Sixteen Questions on Binding a Ribonuclease UK114-like ProteinTarget, Ribonuclease UK114-like: MFFVAEIKGIATDNAPEALGPYSQGIIANNILYVSGSLGLIPKTGELISDDVGEQTEQALKNVGAILRAGGADYDRVVKTTIMLANVADFTLVNEIYAKYFPNSPAPARSTFAAGALPKNAKIEIDAIAVL
Starting design, an antibody Fv with heavy chain (H:) and light chain (L:), each numbered sequentially: VH: EVQLQESGPSLVKPSQTLSLTCSVTGDSITDGFWSWIRKFPGNKLEYMGYILSSGTTKYHPSLKSRISITRDTSKNQHYLQLSSVTTEDTATYYCANDFGYYWGEGTLVTVSA VL: DIVLTQSPATLSVTPGDSVSLSCRASQSVSSSLHWYQQKSHESPRLLIKYAKTLHSGIPSRFSGSGSGTDFTLSINSVETEDFGMYFCQQSLKTPYTFGGGTKLEIK

Predicted starting complex, target first:
């Protein structure tokens, strides 16, 4: 007998509407996958500002909204990916990120520069959480 | 727009626990993190700590043994408890969202016999 | 702890003057430096975040500059409503800390 895992889409008005053919989050096998989040204002879908610090805070809030809509929160995150428009922004982004993941062990993490991000954003963050 | 309002006793006796409530409107306390900050006589500000939507807290090291920040998401409120107070804890107490984007009106708490 | 030193302690000016307030950090805070105004009997009000970004609803006569350890809040053509206390705050490393303040008062 073959068991087929169920796939559940997660959507919330407390995070920016999806920009394309993807879900804000997906649950399968008690794992929540959060799509890459930009520093967009949930209501308008516009960047919060040109400032990378403000974009980082807003991106983390958007990730948090999707996490909670899926039944998790920051303390259930096991992996993040940080995508930067400019690697020079790493230090500030890292210190803001630390406010949201202050506990040990911290999530596993990948950080890299991407040549460009949607909406000319300076940062994009995704997350994987356990339910 | 986010609005914050502190409430609680204005007078607390030494060795007792100071307890304050922050009531938030215009946003959910599940969004981001929420702070307590106090202003001493003489205009010295001290950041006391914050709470995340997960319930995770981070406290000023000097207060860690006496401070507790908690929340009730159903009431959209977060709370400060500071135990074993002395006259040196006399200050105006503010709640704020994030590091200080918006501040409450502040409440003066006097610690005296 | 990161110590923020504000200077001058008091600045006396006439409305219409342009002024600069200084905040120096004991170690780099990158751009995680914010400026607040507090008038008598009011709560602090965020003016500038991340060193140079004007907070929503704040008049454009306010501006911020600097990074690392040396930061400046500038007010172009001070208005009567601008008198009060000004504080800087770093939010890079816990505990977050504030400067001792600069009092802007009428000459």
């Amino acid at each position: 007998m073959f068991f087929v895992a169920e796939i559940k889409g997660i959507a919330t008005d407390n995070a920016p509407e999806a920009l394309g053919p993807y879900s804000q989050g997906i649950i399968a096998n008690n794992i929540l996958y959060v799509s890459g989040s930009l520093g967009l204002i949930p209501k308008t879908g516009e960047l919060i500002s040109d400032d990378v610090g403000e974009q980082t805070e807003q991106a983390l809030k958007n990730v948090g909204a999707i996490l909670r809509a899926g039944g998790a929160d920051y303390d259930r995150v096991v992996k993040t990916t940080i995508m930067l428009a400019n690697v020079a922004d790493f230090t500030l982004v890292n210190e803001i990120y630390a406010k949201y993941f202050p506990n040990s062990p911290a999530p596993a993490r990948s950080t890299f520069a991407a040549g460009a991000l949607p909406k000319n954003a300076k940062i994009e963050i995704d997350a994987i959480a356990v339910l | 727009e986010v609005q914050l309002q502190e409430s609680g006793p204005s007078l607390v006796k030494p060795s007792q626990t100071l307890s304050l409530t922050c009531s938030v409107t215009g946003d959910s306390i599940t969004d981001g993190f929420w702070s307590w900050i106090r202003k001493f006589p003489g205009n010295k500000l001290e950041y006391m700590g914050y709470i995340l939507s997960s319930g995770t807290t981070k406290y000023h090291p000097s207060l860690k043994s006496r401070i507790s920040i908690t929340r009730d998401t159903s009431k959209n409120q977060h709370y400060l408890q500071l135990s074993s107070v002395t006259t040196e804890d006399t200050a105006t107490y503010y709640c704020a969202n994030d590091f200080g984007y918006y501040w409450g009106e502040g409440t003066l708490v006097t610690v005296s016999a | 702890d990161i110590v923020l030193t504000q200077s001058p302690a008091t600045l006396s000016v006439t409305p219409g003057d342009s002024v600069s307030l200084s905040c120096r950090a004991s170690q780099s805070v990158s751009s995680s430096l914010h400026w607040y105004q507090q008038k008598s009997h009011e709560s602090p009000r965020l003016l500038i975040k991340y060193a140079k970004t004007l907070h929503s609803g704040i008049p454009s006569r306010f501006s911020g500059s600097g990074s690392g350890t040396d930061f400046t809040l500038s007010i172009n053509s001070v208005e009567t409503e601008d008198f009060g206390m000004y504080f800087c705050q770093q939010s890079l490393k816990t505990p977050y800390t504030f400067g001792g303040g600069t009092k802007l008062e009428i000459k």

Nothing here has been measured: the structures are computed, and the effect of each mutation is inferred from how favorably a structure prediction model judges the resulting interface.

1. Problem: The starting design is the first baseline. In CDR-H1, H:Phe33 lies against target Lys99 and Tyr100. The mutation is H:Phe33 to Trp, which swaps one aromatic side chain for a larger one. Does the extra surface help?
Solution: No, the variant comes out far behind in the prediction, and the baseline stands. Trp33 still rests against Lys99 and Tyr100, and H:Asp31 gains a salt bridge with target Arg68. Around them, however, H:Tyr50 loses its packing on Lys99, H:Ser53 its packing on Arg68, and H:Tyr101 its hydrogen bond to Glu57. A likely reason is that the bulkier ring is hard to fit without disturbing its neighbors.

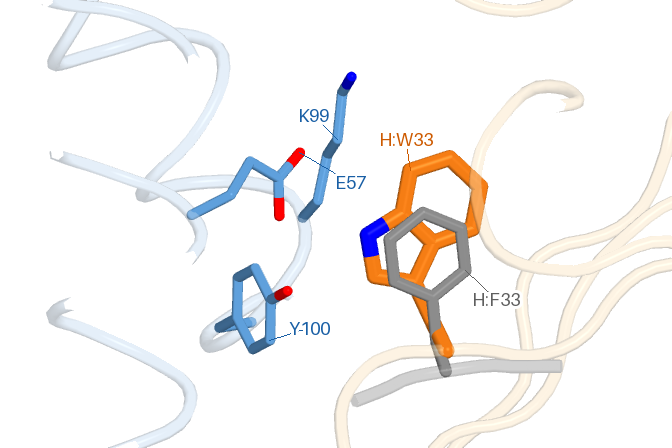
H:Phe33 to Trp, with the old side chain in gray, the new one in orange, and target residues Glu57, Lys99 and Tyr100 in blue. Here and below, any dashes link polar atoms that lie close in one sampled model; the discussion ignores those that don't recur across predictions.

2. Problem: L:Leu92, in CDR-L3, packs against target Glu95. The mutation is L:Leu92 to Val, a slightly smaller side chain of the same greasy kind. What does the trimming do?
Solution: Very little: the variant comes out about level in the prediction, so the baseline is kept. Val92 still meets Glu95, and L:Ser30 and L:Ser32 each gain a hydrogen bond to that residue. Against this, H:Thr30, H:Tyr50 and H:Thr56 lose packing on Arg68, Lys99 and Pro102 respectively. The two side chains are alike in character, which probably explains why the swap is tolerated.

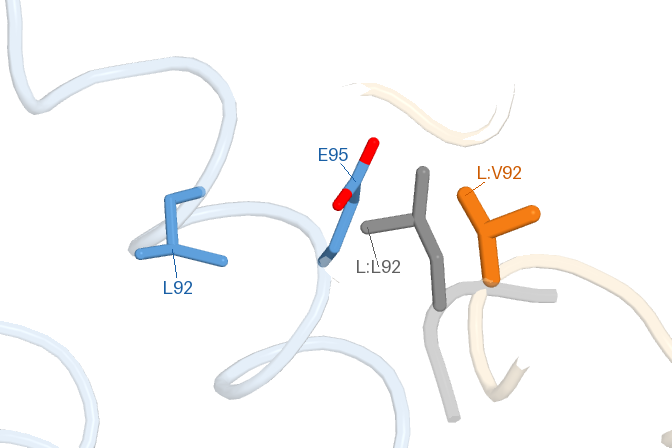
L:Leu92 to Val, with target residues Leu92 and Glu95.

3. Problem: H:Asp98, in CDR-H3, forms a salt bridge with target Lys61, although it also sits near the like-charged target Glu57. The mutation is H:Asp98 to Gly, which removes the side chain and its charge together. Which matters more, the attraction or the repulsion?
Solution: The attraction, it seems. The glycine variant comes out far behind in the prediction and is not carried forward. The model does not place it reliably against the target, so there are no new contacts to compare. Losing the negative charge opposite Lys61 is the likeliest cause, though glycine also makes the loop more flexible, and this one mutation cannot separate the two effects.

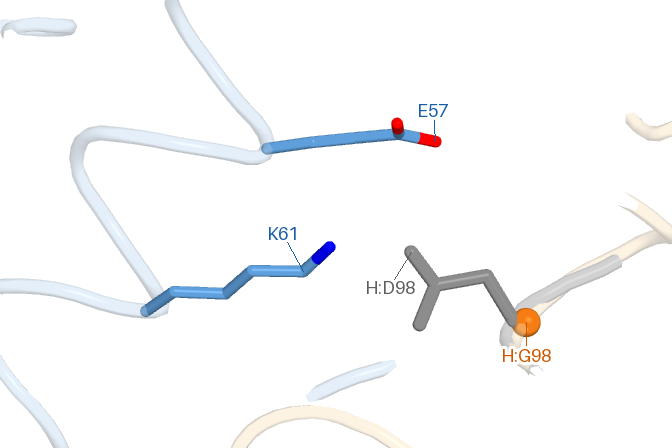
H:Asp98 to Gly, with the variant laid onto the earlier design's pose and target residues Glu57 and Lys61 shown.

4. Problem: L:Tyr96, in CDR-L3, packs against target Lys99. The mutation is L:Tyr96 to Glu, which gives up an aromatic ring for a negative charge. Is that a good trade next to a lysine?
Solution: Here it is. The variant comes out ahead in the prediction, and L:Glu96 becomes part of the new baseline. The glutamate forms a salt bridge with Lys99, and the likely reason for the gain is this pairing of opposite charges. Other contacts shift as well: H:Phe99 now packs on Ile96, while L:Ser91 exchanges a backbone hydrogen bond to Lys99 for a hydrogen bond to Glu95. H:Thr30 loses its packing on Arg68.

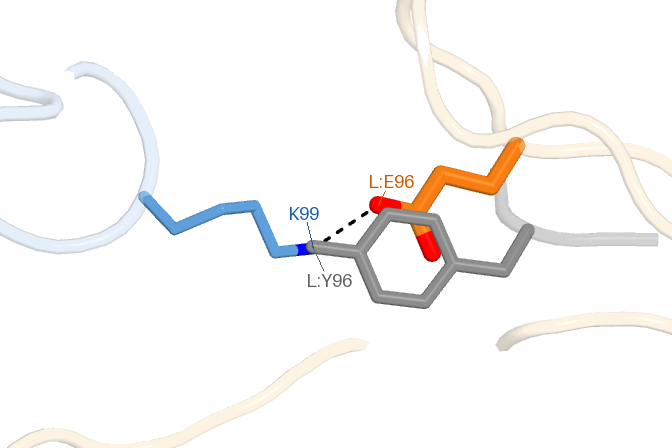
L:Tyr96 to Glu, with target residue Lys99.

5. Problem: Back in CDR-H1, H:Phe33 of the new baseline still packs on target Lys99 and Tyr100. This time the mutation is H:Phe33 to His, a smaller and more polar ring. Can it do the same job?
Solution: Apparently not, as the variant comes out far behind in the prediction and the baseline is unchanged. On paper the contacts look good: His33 keeps both neighbors and adds a hydrogen bond to the backbone of Lys99, and H:Thr56 gains one to Asn103. Only L:Ser91's hydrogen bond to Glu95 disappears. The contacts therefore do not account for the size of the drop. One inference, consistent with the tryptophan result, is that the site suits a ring of phenylalanine's size and greasy character.

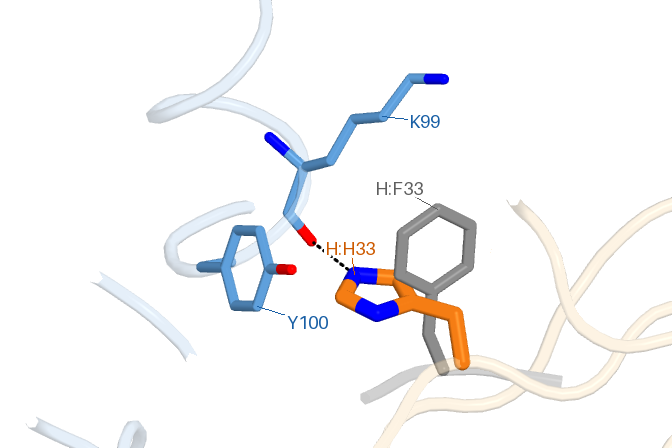
H:Phe33 to His, with target residues Lys99 and Tyr100.

6. Problem: H:Ser54, in CDR-H2, makes a backbone hydrogen bond to target Asp73 and packs against Asp73 and Asp75. The mutation is H:Ser54 to Pro, a rigid residue without the hydroxyl. How does the loop take it?
Solution: Calmly, with the variant about level in the prediction; the baseline remains as it was. Pro54 keeps its packing on both aspartates, but the backbone hydrogen bond is gone. Nearby, H:Leu52 moves its packing from Pro102 to Tyr74. The inference is modest: that one hydrogen bond does not seem essential to the predicted interface.

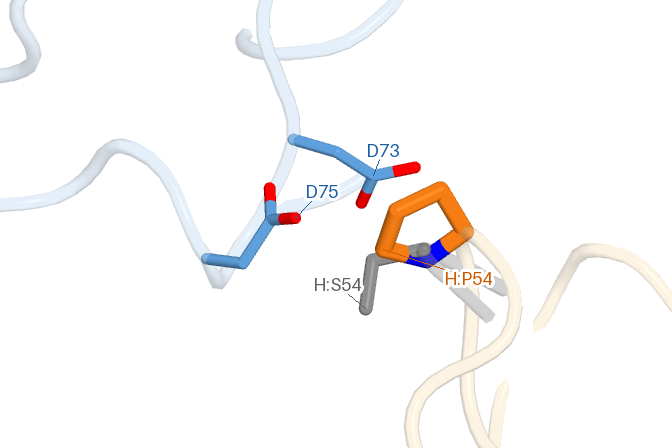
H:Ser54 to Pro, with target residues Asp73 and Asp75.

7. Problem: H:Tyr101, in CDR-H3, both hydrogen-bonds to and packs against target Glu57. The mutation is H:Tyr101 to Phe, which keeps the ring and drops the hydroxyl. How much is the hydroxyl worth?
Solution: Not much, by this account: the variant comes out about level in the prediction and is not carried forward. Phe101 has only a marginal contact with Glu57, and H:Phe99 loses its packing on Glu57 and Ile96. Elsewhere there are gains, with H:Thr30 on Arg68, H:Leu52 on Tyr74, and a hydrogen bond from H:Thr56 to Asn103. These may offset the loss, though that is only an inference.

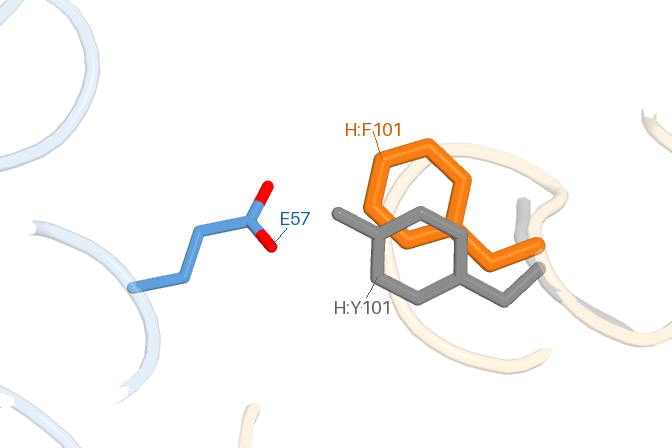
H:Tyr101 to Phe, with target residue Glu57.

8. Problem: H:Tyr50, in CDR-H2, packs on target Lys99 and hydrogen-bonds to its backbone. The mutation is H:Tyr50 to Asn, which is still polar but much smaller and not aromatic. Is polarity enough?
Solution: It is not; the variant comes out behind in the prediction, and tyrosine stays in the baseline. Asn50 makes no lasting contact with the target. Two hydrogen bonds vanish elsewhere too, from the backbone of H:Ser54 to Asp73 and from L:Ser91 to Glu95. The simplest reading is that asparagine is too small to replace what the tyrosine does at Lys99.

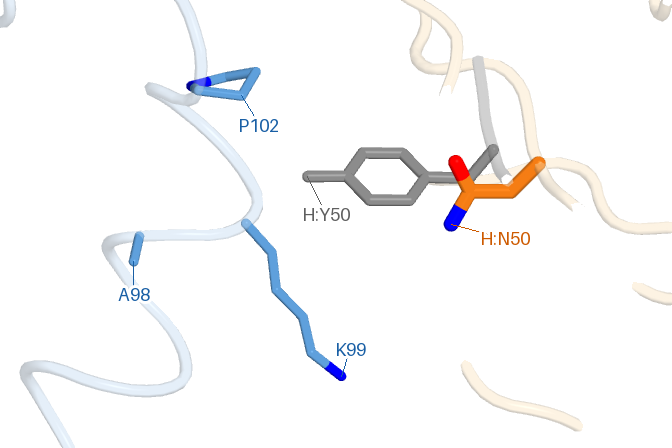
H:Tyr50 to Asn, with target residues Ala98, Lys99 and Pro102.

9. Problem: L:Ser32, in CDR-L1, packs lightly against target Glu95. The mutation is L:Ser32 to Gly, which removes the side chain altogether. Is it missed?
Solution: Hardly. The variant comes out about level in the prediction, so the baseline does not change. Gly32 just grazes target Leu92, and L:Ser91 loses its hydrogen bond to Glu95. In return, L:Tyr50 gains packing on Asp51 and Glu54, and L:Leu92 on target Leu92. Serine's side chain is small to begin with, so there was probably little to lose.

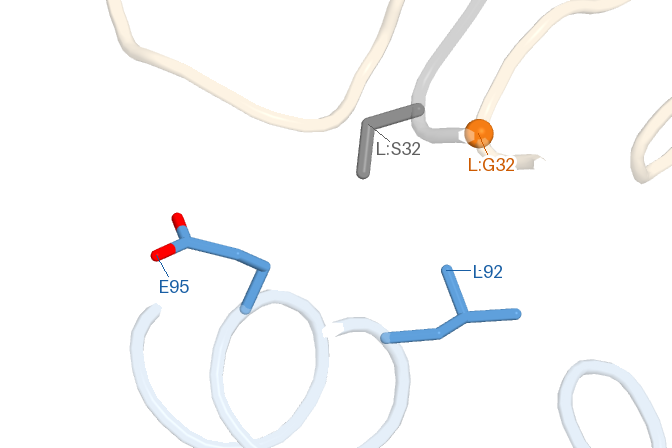
L:Ser32 to Gly, with target residues Leu92 and Glu95.

10. Problem: In the current baseline, H:Asp31 of CDR-H1 forms a salt bridge with target Arg68. The mutation is H:Asp31 to Gln, which is longer and uncharged. What happens when the charge goes?
Solution: The variant comes out about level in the prediction, and aspartate is kept. Gln31 makes only slight contact with Asn14 and Arg68. Giving up an apparent salt bridge at no predicted cost suggests that this one contributes little.

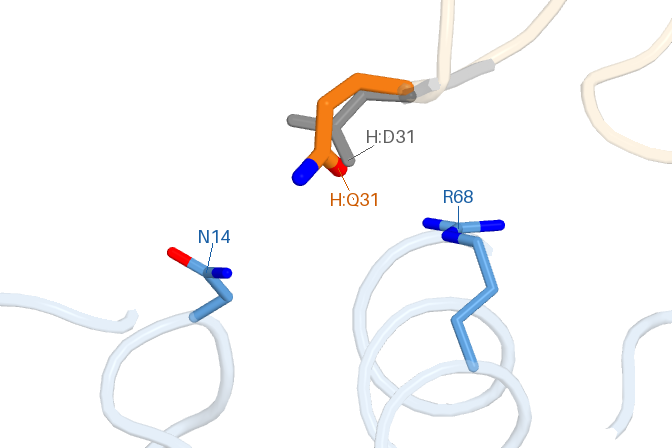
H:Asp31 to Gln, with target residues Asn14 and Arg68.

11. Problem: H:Ser54 comes up again, with its backbone hydrogen bond to target Asp73 and its packing on Asp73 and Asp75. The mutation is now H:Ser54 to Val, a greasy, branched side chain. Does it behave as proline did?
Solution: Far from it: the variant falls far behind in the prediction, and serine remains. Yet Val54 packs on the same two aspartates and lacks the same backbone hydrogen bond as proline. L:Ser91's hydrogen bond to Glu95 is also lost, but that loss accompanied level results elsewhere. The contacts do not explain the drop.

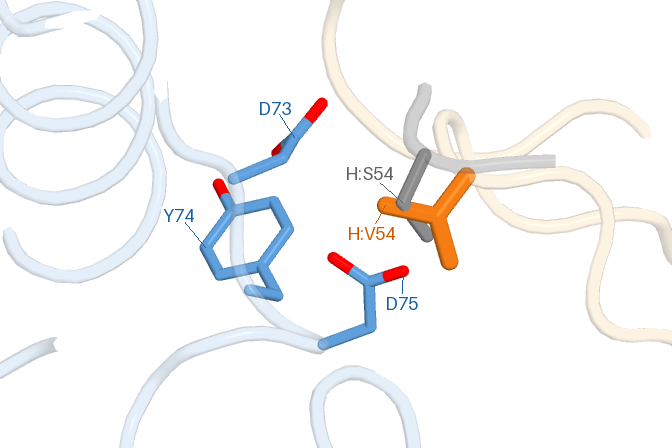
H:Ser54 to Val, with target residues Asp73, Tyr74 and Asp75.

12. Problem: The same H:Ser54, with the same contacts to target Asp73 and Asp75, is changed once more. The mutation is H:Ser54 to Asn, which is polar like serine but larger. Does keeping the polarity rescue the position?
Solution: No. This variant, too, comes out far behind in the prediction, leaving the baseline in place. Asn54 packs on both aspartates without the backbone hydrogen bond, H:Thr56 gains a hydrogen bond to Asn103, and H:Leu52 loses its packing on Pro102. Proline shows much the same pattern and comes out level, so the listed contacts again leave the result unexplained.

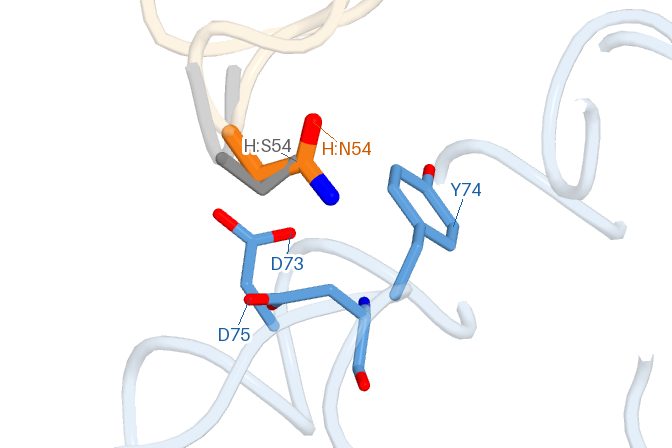
H:Ser54 to Asn, with target residues Asp73, Tyr74 and Asp75.

13. Problem: H:Phe99, in CDR-H3, packs against target Glu57, Ile96 and Lys99. The mutation is H:Phe99 to Trp, the same enlargement tried at H:Phe33. Is there room here?
Solution: There seems to be, since the variant comes out about level in the prediction, though without a gain that would change the baseline. Trp99 packs on the same three residues. Both side chains are large and aromatic, which probably lets one stand in for the other.

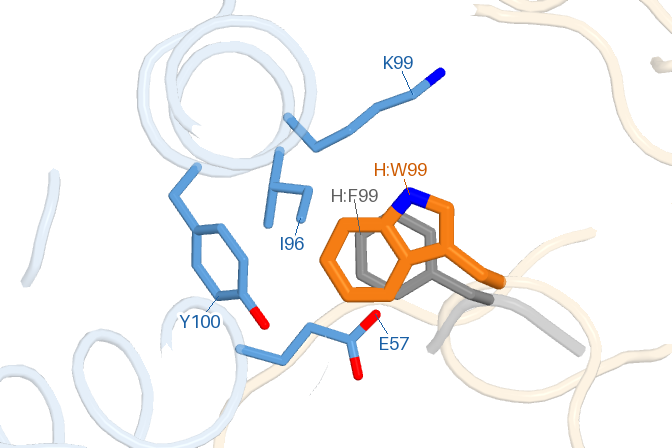
H:Phe99 to Trp, with target residues Glu57, Ile96, Lys99 and Tyr100.

14. Problem: H:Asp31 still holds its salt bridge with target Arg68. The mutation is H:Asp31 to Asn, nearly the same size but uncharged. Does it follow glutamine?
Solution: It does better, coming out ahead in the prediction, and H:Asn31 joins L:Glu96 in the baseline. The new side chain has only faint contact with Lys61 and Arg68. Around it, H:Thr30 regains packing on Arg68, and H:Leu52 trades Pro102 for Tyr74. Loss of charge alone cannot be the reason, because uncharged glutamine only draws level. Asparagine's shorter side chain may matter, but the contacts do not settle it.

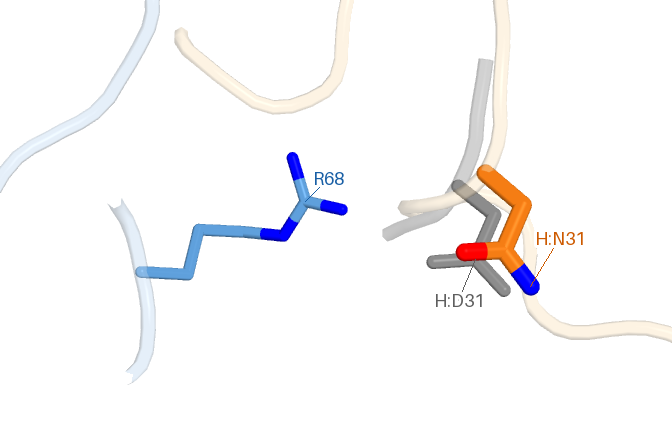
H:Asp31 to Asn, with target residue Arg68.

15. Problem: L:Thr94, in CDR-L3, makes only slight contact with target Lys99. The mutation is L:Thr94 to Met, which is longer and greasier. Can it reach more of the target?
Solution: It does not appear to. The variant comes out about level in the prediction, and threonine is retained. Met94 has no stable contact with the target, while H:Leu52 regains packing on Pro102. A position that touches so little probably has little influence either way.

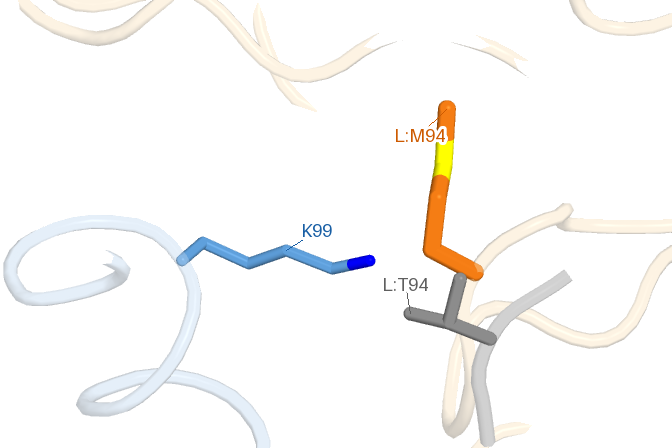
L:Thr94 to Met, with target residue Lys99.

16. Problem: L:Glu96, carried in the baseline, forms a salt bridge with target Lys99. The mutation is L:Glu96 to Tyr, which restores the starting residue now that H:Asn31 is present. Is the glutamate still worth having?
Solution: Yes, because the tyrosine variant comes out behind in the prediction and glutamate stays. Tyr96 packs on Lys99 as it did at the start, but the salt bridge is gone. H:Phe99 loses its packing on Lys99, and L:Thr53 its packing on Asp51. Together with the earlier swap in the other direction, this supports the inference that a negative charge suits this spot beside a lysine.

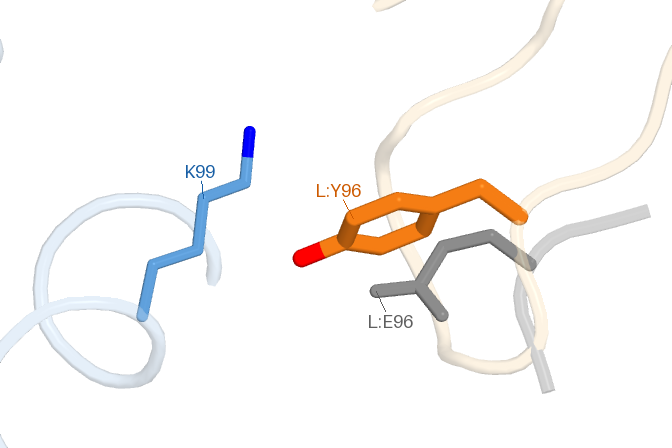
L:Glu96 to Tyr, with target residue Lys99.

The overall best is therefore the starting design with two mutations, L:Tyr96 to Glu and H:Asp31 to Asn, and it comes out ahead of the start in the prediction.

Final design: VH: EVQLQESGPSLVKPSQTLSLTCSVTGDSITNGFWSWIRKFPGNKLEYMGYILSSGTTKYHPSLKSRISITRDTSKNQHYLQLSSVTTEDTATYYCANDFGYYWGEGTLVTVSA VL: DIVLTQSPATLSVTPGDSVSLSCRASQSVSSSLHWYQQKSHESPRLLIKYAKTLHSGIPSRFSGSGSGTDFTLSINSVETEDFGMYFCQQSLKTPETFGGGTKLEIK

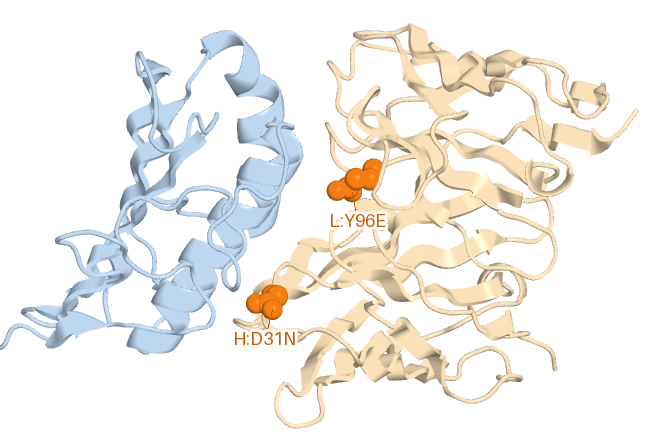
The whole final complex, with the target in pale blue, the binder in pale orange, and the side chains that differ from the start as orange spheres.

What does this target want from a binder? The predictions favor a design built around target Lys99. H:Phe33 should stay phenylalanine, since both a larger and a more polar ring fall far behind. H:Tyr50 should keep a side chain that can reach Lys99, as small asparagine cannot. L:96 favors an acid that pairs with Lys99, a preference seen in both directions. In CDR-H3, an acid at H:98 facing Lys61 looks important, though glycine is the only alternative tried.

Other positions ask for care or allow freedom. At H:54, serine or proline is favored, while valine and asparagine are best avoided, for reasons the contacts do not reveal. At H:31, asparagine is favored over aspartate, and glutamine offers no advantage over aspartate. H:99 accepts either large aromatic tried, H:101 accepts tyrosine or phenylalanine, and L:32, L:92 and L:94 tolerate the single changes tested. L:Lys49 and L:Tyr50 also contact the target, at Glu54 and Glu57 among others, but neither was varied, so their importance remains open. Above all, the predictions favor matching charge to charge at the lysines, and they warn against judging a mutation by its contacts alone.